A nanobody against a Halomonas PAS domain-containing protein

The starting design is a nanobody modelled against a PAS domain-containing protein from Halomonas sp., resting on it with all three CDR loops and part of its framework.

Target sequence: MSIGPVELAHFWDLSPTGHAVVDEHGILLAANRTLANWMEEPPAALIGSPASELFTPTSRVLYLGLLAYRLAVGSRAEEIHLELAIPGGIPMPVLCSGRRIRYQGAHLVLLTLQEFSRKHAFEKEILEARQASEQHLKQREAR

Starting nanobody: EVQLVESGGGLVQAGGSLRLSCVASGISVSFFRSAWYRQPPGNERDWVATIAGTVTNYADSVKGRFTVSRDNAKNTLYLQMNSLEPEDTATYYCWDAFRNIWGQGTLVTVSS

Numbering runs sequentially along each chain. In CDR1, Arg33 forms a salt bridge with target Glu41, while CDR2 lies along target Ala45 to Ser49. CDR3 meets target Pro57 and the loop around Pro87, and framework Tyr37, Trp47 and Trp102 broaden the interface. Every structure here, and every gain, loss or tie in binding, is computed rather than measured.

Q: In CDR2, Ala52 rests against target Ser49. What does A52S do?

A: Computed binding goes up, and the mutation is kept. Ser52 hydrogen-bonds to target Glu53, and framework Arg45 gains a salt bridge with target Glu40. A small hydroxyl probably suits this polar patch.

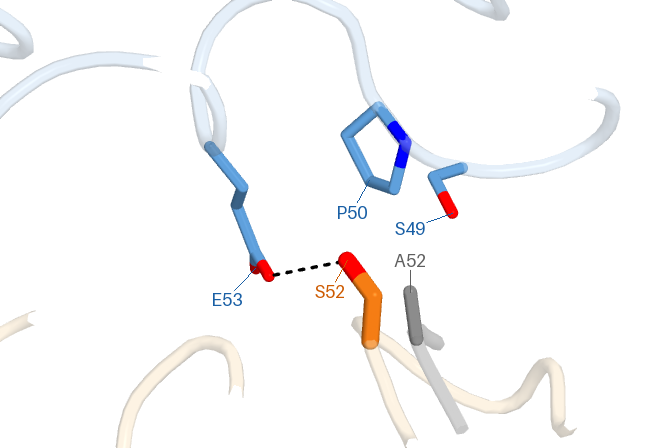
A52S beside target Ser49 and Glu53, with the old side chain gray, the new one orange and target residues blue. The close-ups each come from a single predicted structure, whose polar contacts are dashed; the discussion ignores those that don't recur across predictions.

Q: Ala35 in CDR1 grazes target Glu41, Thr50 in CDR2 hydrogen-bonds to it, and Asn100 in CDR3 bonds to the backbone of target Gly89. How does A35H+T50F+N100D fare?

A: It is predicted to be severely damaging and is dropped. No reliable pose emerges. Crowding around Glu41 may contribute, but the three effects cannot be separated.

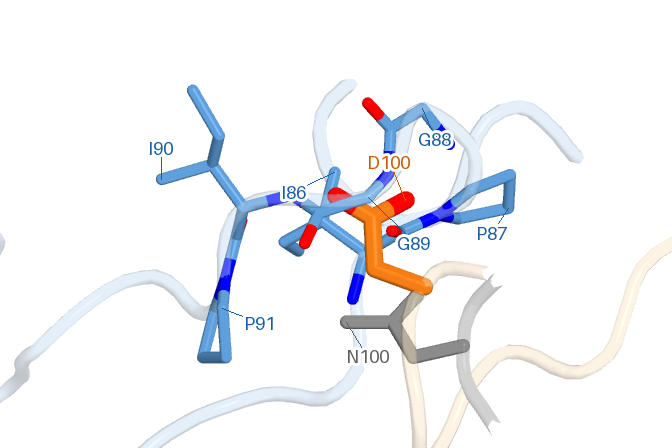
N100D overlaid on the earlier pose, near target Ile86 to Pro91.

Q: CDR1's Phe32 lies against target Glu53 and Arg60, Arg33 pairs with target Glu41, and Ser52 bonds to target Glu53. What about F32L+R33T+S52T?

A: Computed binding falls steeply, so the mutant is discarded. Its placement is uncertain. Losing the salt bridge is one plausible cause among several.

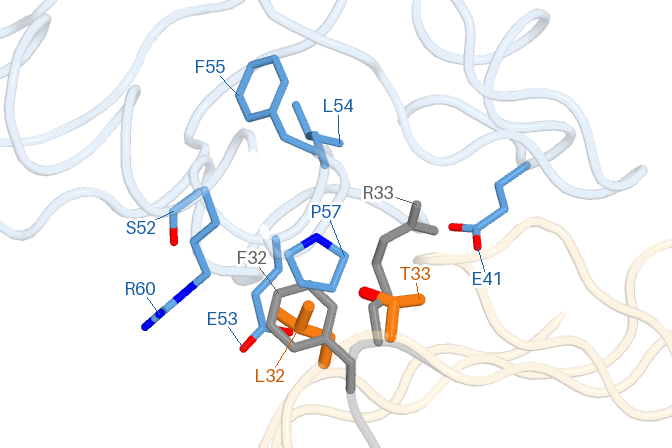
F32L and R33T overlaid on the earlier pose, near target Glu41, Glu53 and Arg60.

Q: Gly53 in CDR2 hydrogen-bonds through its backbone to target Glu53. What follows from G53S?

A: It is expected to enhance affinity greatly and joins A52S in the best design so far. Ser53 holds the glutamate through both backbone and hydroxyl. Ser52 switches its bond to target Ser49, while neighbouring Thr54 meets target Pro50 and bonds to the backbone of target Gly48. The whole loop seems to settle more snugly.

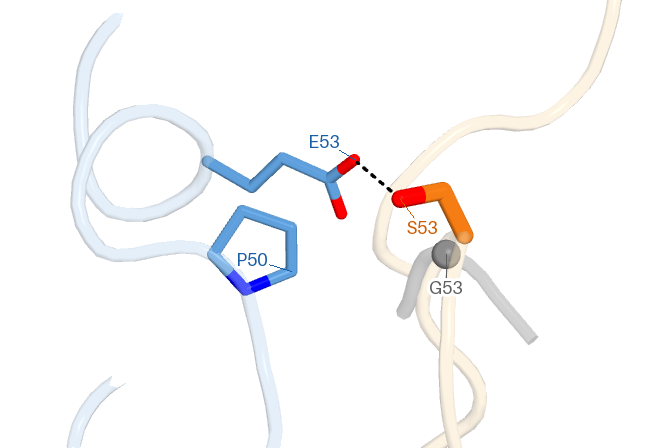
G53S beside target Pro50 and Glu53.

Q: Phe98 in CDR3 leans on target Pro57. Does F98L make a difference?

A: It is predicted to be tolerated, without a gain, so Phe98 stays. Leucine reaches the same proline, suggesting that this contact needs no aromatic ring.

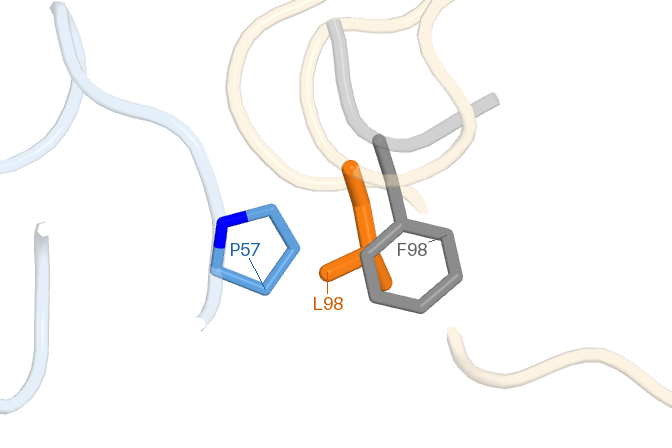
F98L beside target Pro57.

Q: The binder's Ser53 bonds to target Glu53 through backbone and side chain. What happens with S53P?

A: The mutation is computed to be highly unfavorable and is rejected. No dependable pose is found. Proline has neither a backbone NH nor a hydroxyl, so it presumably forfeits both bonds.

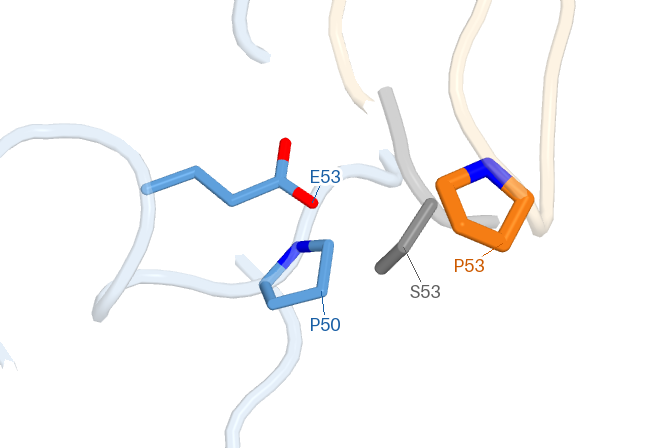
S53P beside target Pro50 and Glu53.

Q: And S53L, replacing that same partner of target Glu53?

A: Computed binding again drops sharply, and serine remains. This mutant cannot be placed with confidence either. Leucine retains the backbone NH but lacks the hydroxyl, and since glycine allowed a pose, bulk is a likely problem.

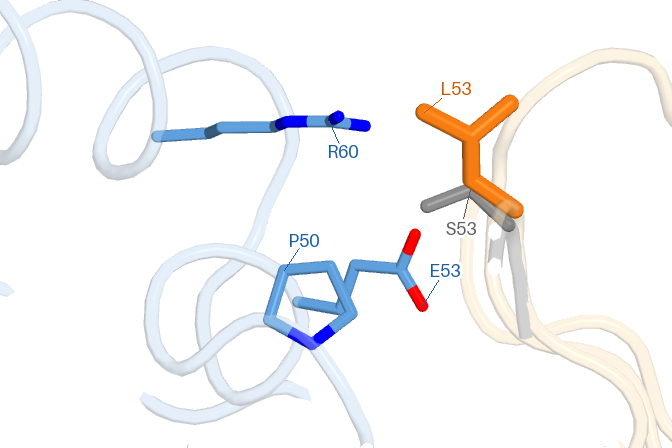
S53L near target Pro50, Glu53 and Arg60.

Q: The binder's Phe32 touches target Arg60, Ala35 skims target Glu41, and Val55 in CDR2 sits on target Gly48. What does F32Y+A35L+V55A bring?

A: It is predicted to be advantageous, and all three are carried forward. Tyr32 lies against target Glu53 and hydrogen-bonds to target Arg60 and the Phe55 backbone. Leu35 presses on Glu41, Ala55 still meets Gly48, and Thr54 reaches target Ile27. Added bonds and fuller packing may both help.

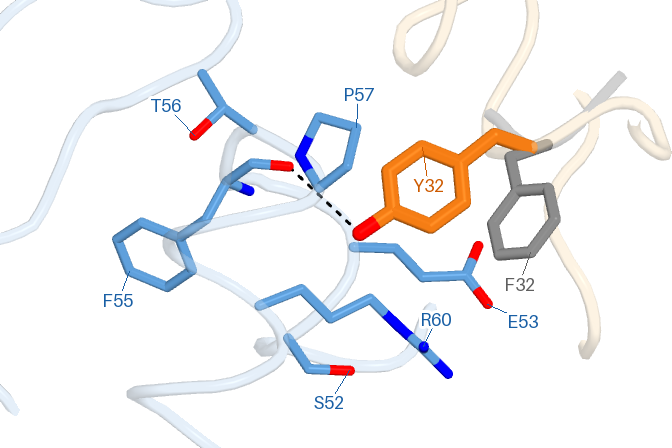
F32Y among target Glu53, Phe55 and Arg60.

Q: Phe31 in CDR1 has no lasting contact with the target. What comes of F31N?

A: Computed binding is about level, and the mutation is not adopted. Asn31 only brushes target Glu53, so the position appears peripheral.

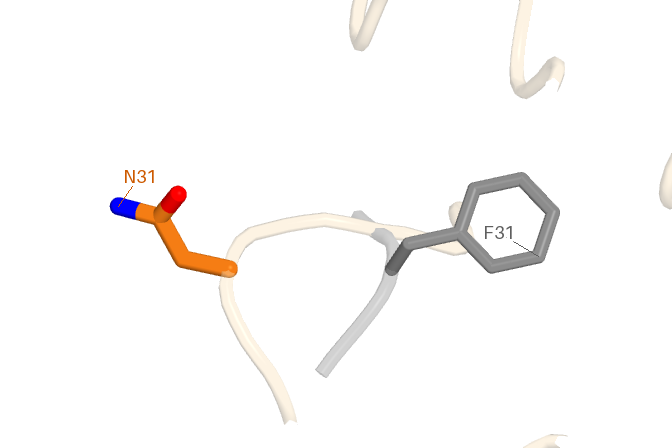
F31N with the old binder overlaid on the new pose and no target residue close enough to draw.

Q: The binder's Tyr32 contacts target Glu53, Phe55 and Arg60. How does Y32D compare?

A: It is predicted to be tolerated, with little change, so tyrosine stays. Asp32 forms a salt bridge with Arg60 but sits near the negative Glu53. Attraction may roughly offset repulsion and the loss of the ring.

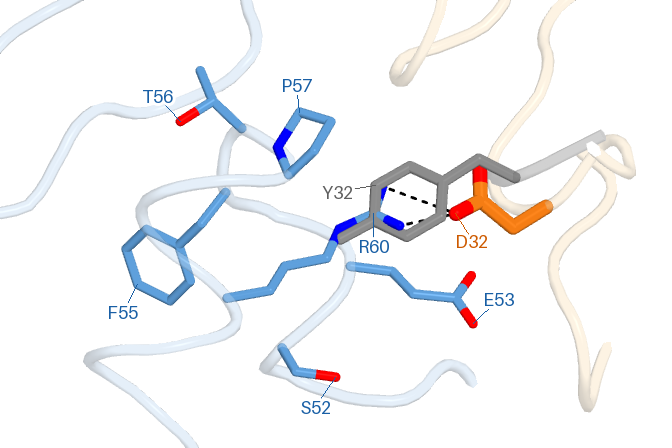
Y32D among target Glu53, Phe55 and Arg60.

Q: Phe31 and Ser34 in CDR1 make no consistent target contact, and Phe98 rests on target Pro57. What about F31N+S34M+F98D?

A: This mutant is expected to enhance affinity and becomes the best design so far. Asp98 keeps the proline contact and adds a salt bridge with target Arg60, while framework Tyr37 gains a bond to the backbone of target Met39. Asn31 and Met34 stay unengaged. The bridge is a plausible explanation, though no mutant tests it alone.

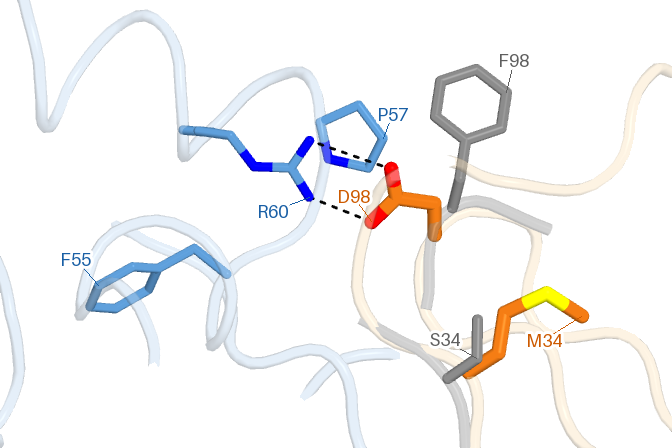
F98D and S34M, with target Phe55, Pro57 and Arg60.

Q: Val29 in CDR1 has no regular target partner, whereas Ser52 and Ser53 bond to target Ser49 and Glu53. What is the effect of V29L+S52A+S53P?

A: It is computed to be strongly unfavorable and is set aside. No trustworthy pose results. Proline could be enough to explain this, given its earlier effect alone.

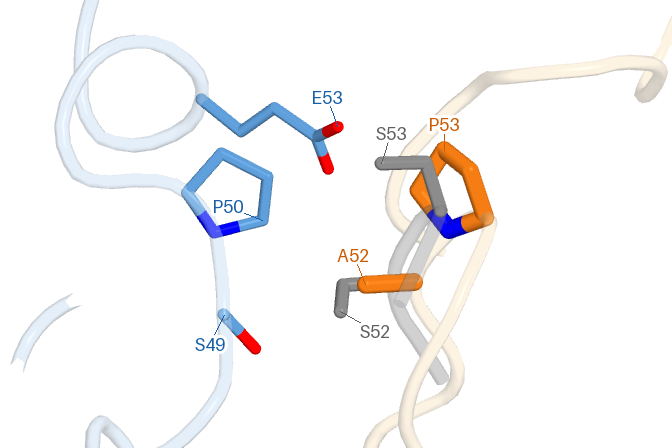
S53P and S52A overlaid on the earlier pose, near target Ser49, Pro50 and Glu53.

Q: The binder's Arg33 pairs with target Glu41 and lies along target Glu53. Where does R33F lead?

A: Computed binding goes far down, and arginine is retained. The pose is unresolved. Phenylalanine offers bulk without the positive charge that these glutamates probably favor.

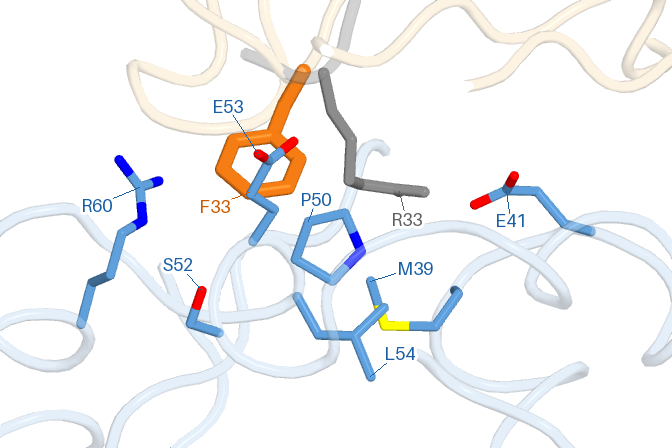
R33F overlaid on the earlier pose, near target Glu41 and Glu53.

Q: The binder's Tyr32 rests on target Glu53 and Arg60, and Ser52 and Ser53 bond to target Ser49 and Glu53. How does Y32H+S52A+S53D do?

A: It is expected to reduce affinity greatly and is not kept. His32 scarcely reaches its partners, and Ala52 touches Ser49 without a hydrogen bond. Asp53 keeps the backbone bond and meets target Pro50, but puts a negative charge beside Glu53. Repulsion and weakened contacts probably combine.

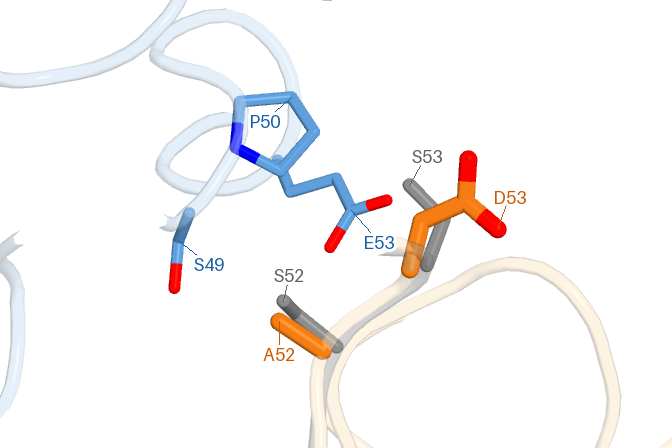
S53D and S52A beside target Ser49, Pro50 and Glu53.

Q: Thr54 in CDR2 contacts target Ile27, Gly48 and Pro50. In CDR3, Ala97 grazes target Ala85, and Asp98 engages target Pro57 and Arg60. What does T54F+A97M+D98W do?

A: It is predicted to be very damaging and is dropped. The pose shifts, with Trp98 moving to target Thr56 and the loop around Gly89, and Met97 making only glancing contacts. The Arg60 salt bridge disappears, Phe54 lacks the bond to Gly48, and framework Tyr37 loses its bonds to the target backbone. The larger side chains may together push the binder out of place.

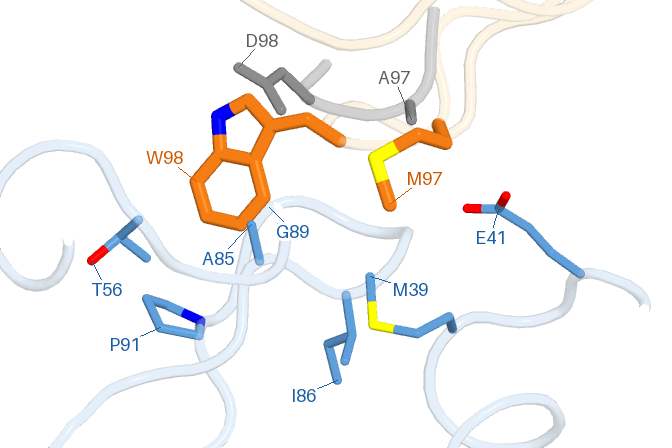
D98W and A97M near target Thr56, Ala85 and Gly89, with the old binder overlaid on the new pose.

Q: Return to the binder's Arg33, which contacts target Glu41 and Glu53. What about R33P?

A: A large fall in binding is computed, so Arg33 stays. No convincing pose appears. Proline removes the charge and may also distort CDR1.

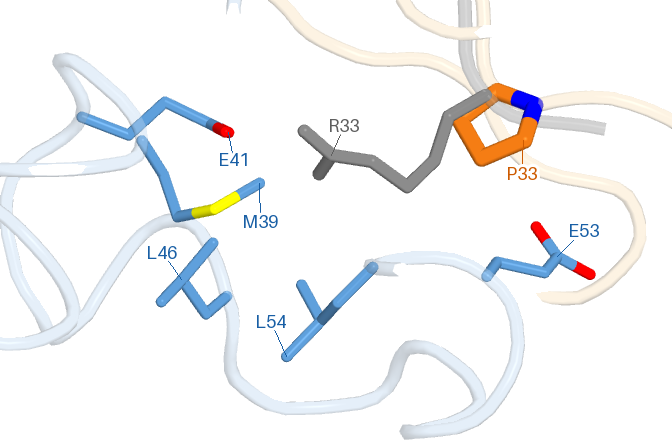
R33P overlaid on the earlier pose, near target Met39, Glu41 and Glu53.

Q: The binder's Thr54 sits against target Ile27 and Pro50 and bonds to the Gly48 backbone. What does T54V change?

A: Computed binding holds about steady, and threonine is retained. Val54 keeps only the Pro50 contact, and neighbouring Ala55 leaves Gly48. The contacts do not explain why these losses cost so little.

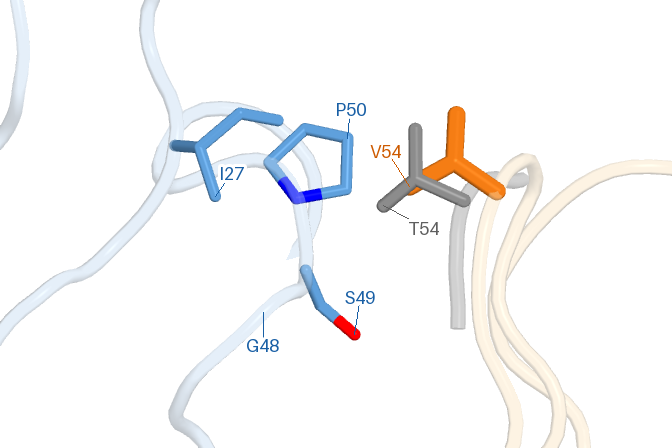
T54V among target Ile27, Gly48 and Pro50.

The best design overall carries F31N+F32Y+S34M+A35L+A52S+G53S+V55A+F98D. It is predicted to bind far better than the start, with a confidently modelled interface.

Final sequence: EVQLVESGGGLVQAGGSLRLSCVASGISVSNYRMLWYRQPPGNERDWVATISSTATNYADSVKGRFTVSRDNAKNTLYLQMNSLEPEDTATYYCWDADRNIWGQGTLVTVSS

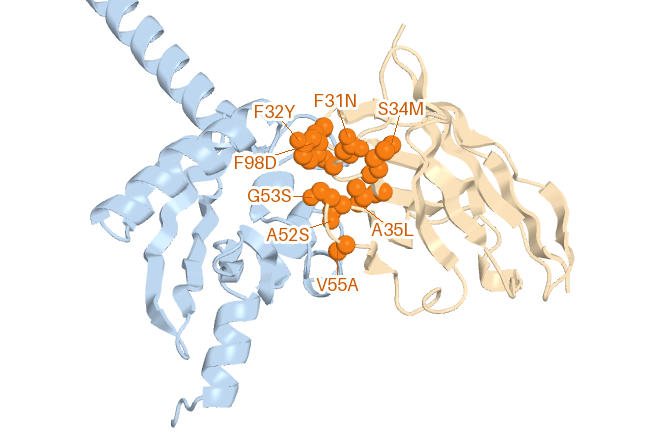
The final complex, with the target pale blue, the binder pale orange and side chains that differ from the start as orange spheres.

The predictions favor a binder that satisfies target Glu41, Glu53 and Arg60. That means a positive arginine at binder position 33 and small hydroxyl-bearing residues at 52 and 53, with Ser53 giving the clearest single gain. Near target Arg60, position 32 accepts tyrosine or aspartate, and aspartate at 98 belongs to a favored combination, as does leucine at 35 beside target Glu41. The binder's aromatic Tyr37, Trp47, Trp95 and Trp102 supply packing, though none is varied.

Positions 31, 54 and 98 are predicted to allow some substitution. The predictions disfavor phenylalanine or proline at 33 and proline or leucine at 53. On the weaker evidence of combined mutations, they also argue against a negative charge at 53 and added bulk at 50, 54, 97 and 98.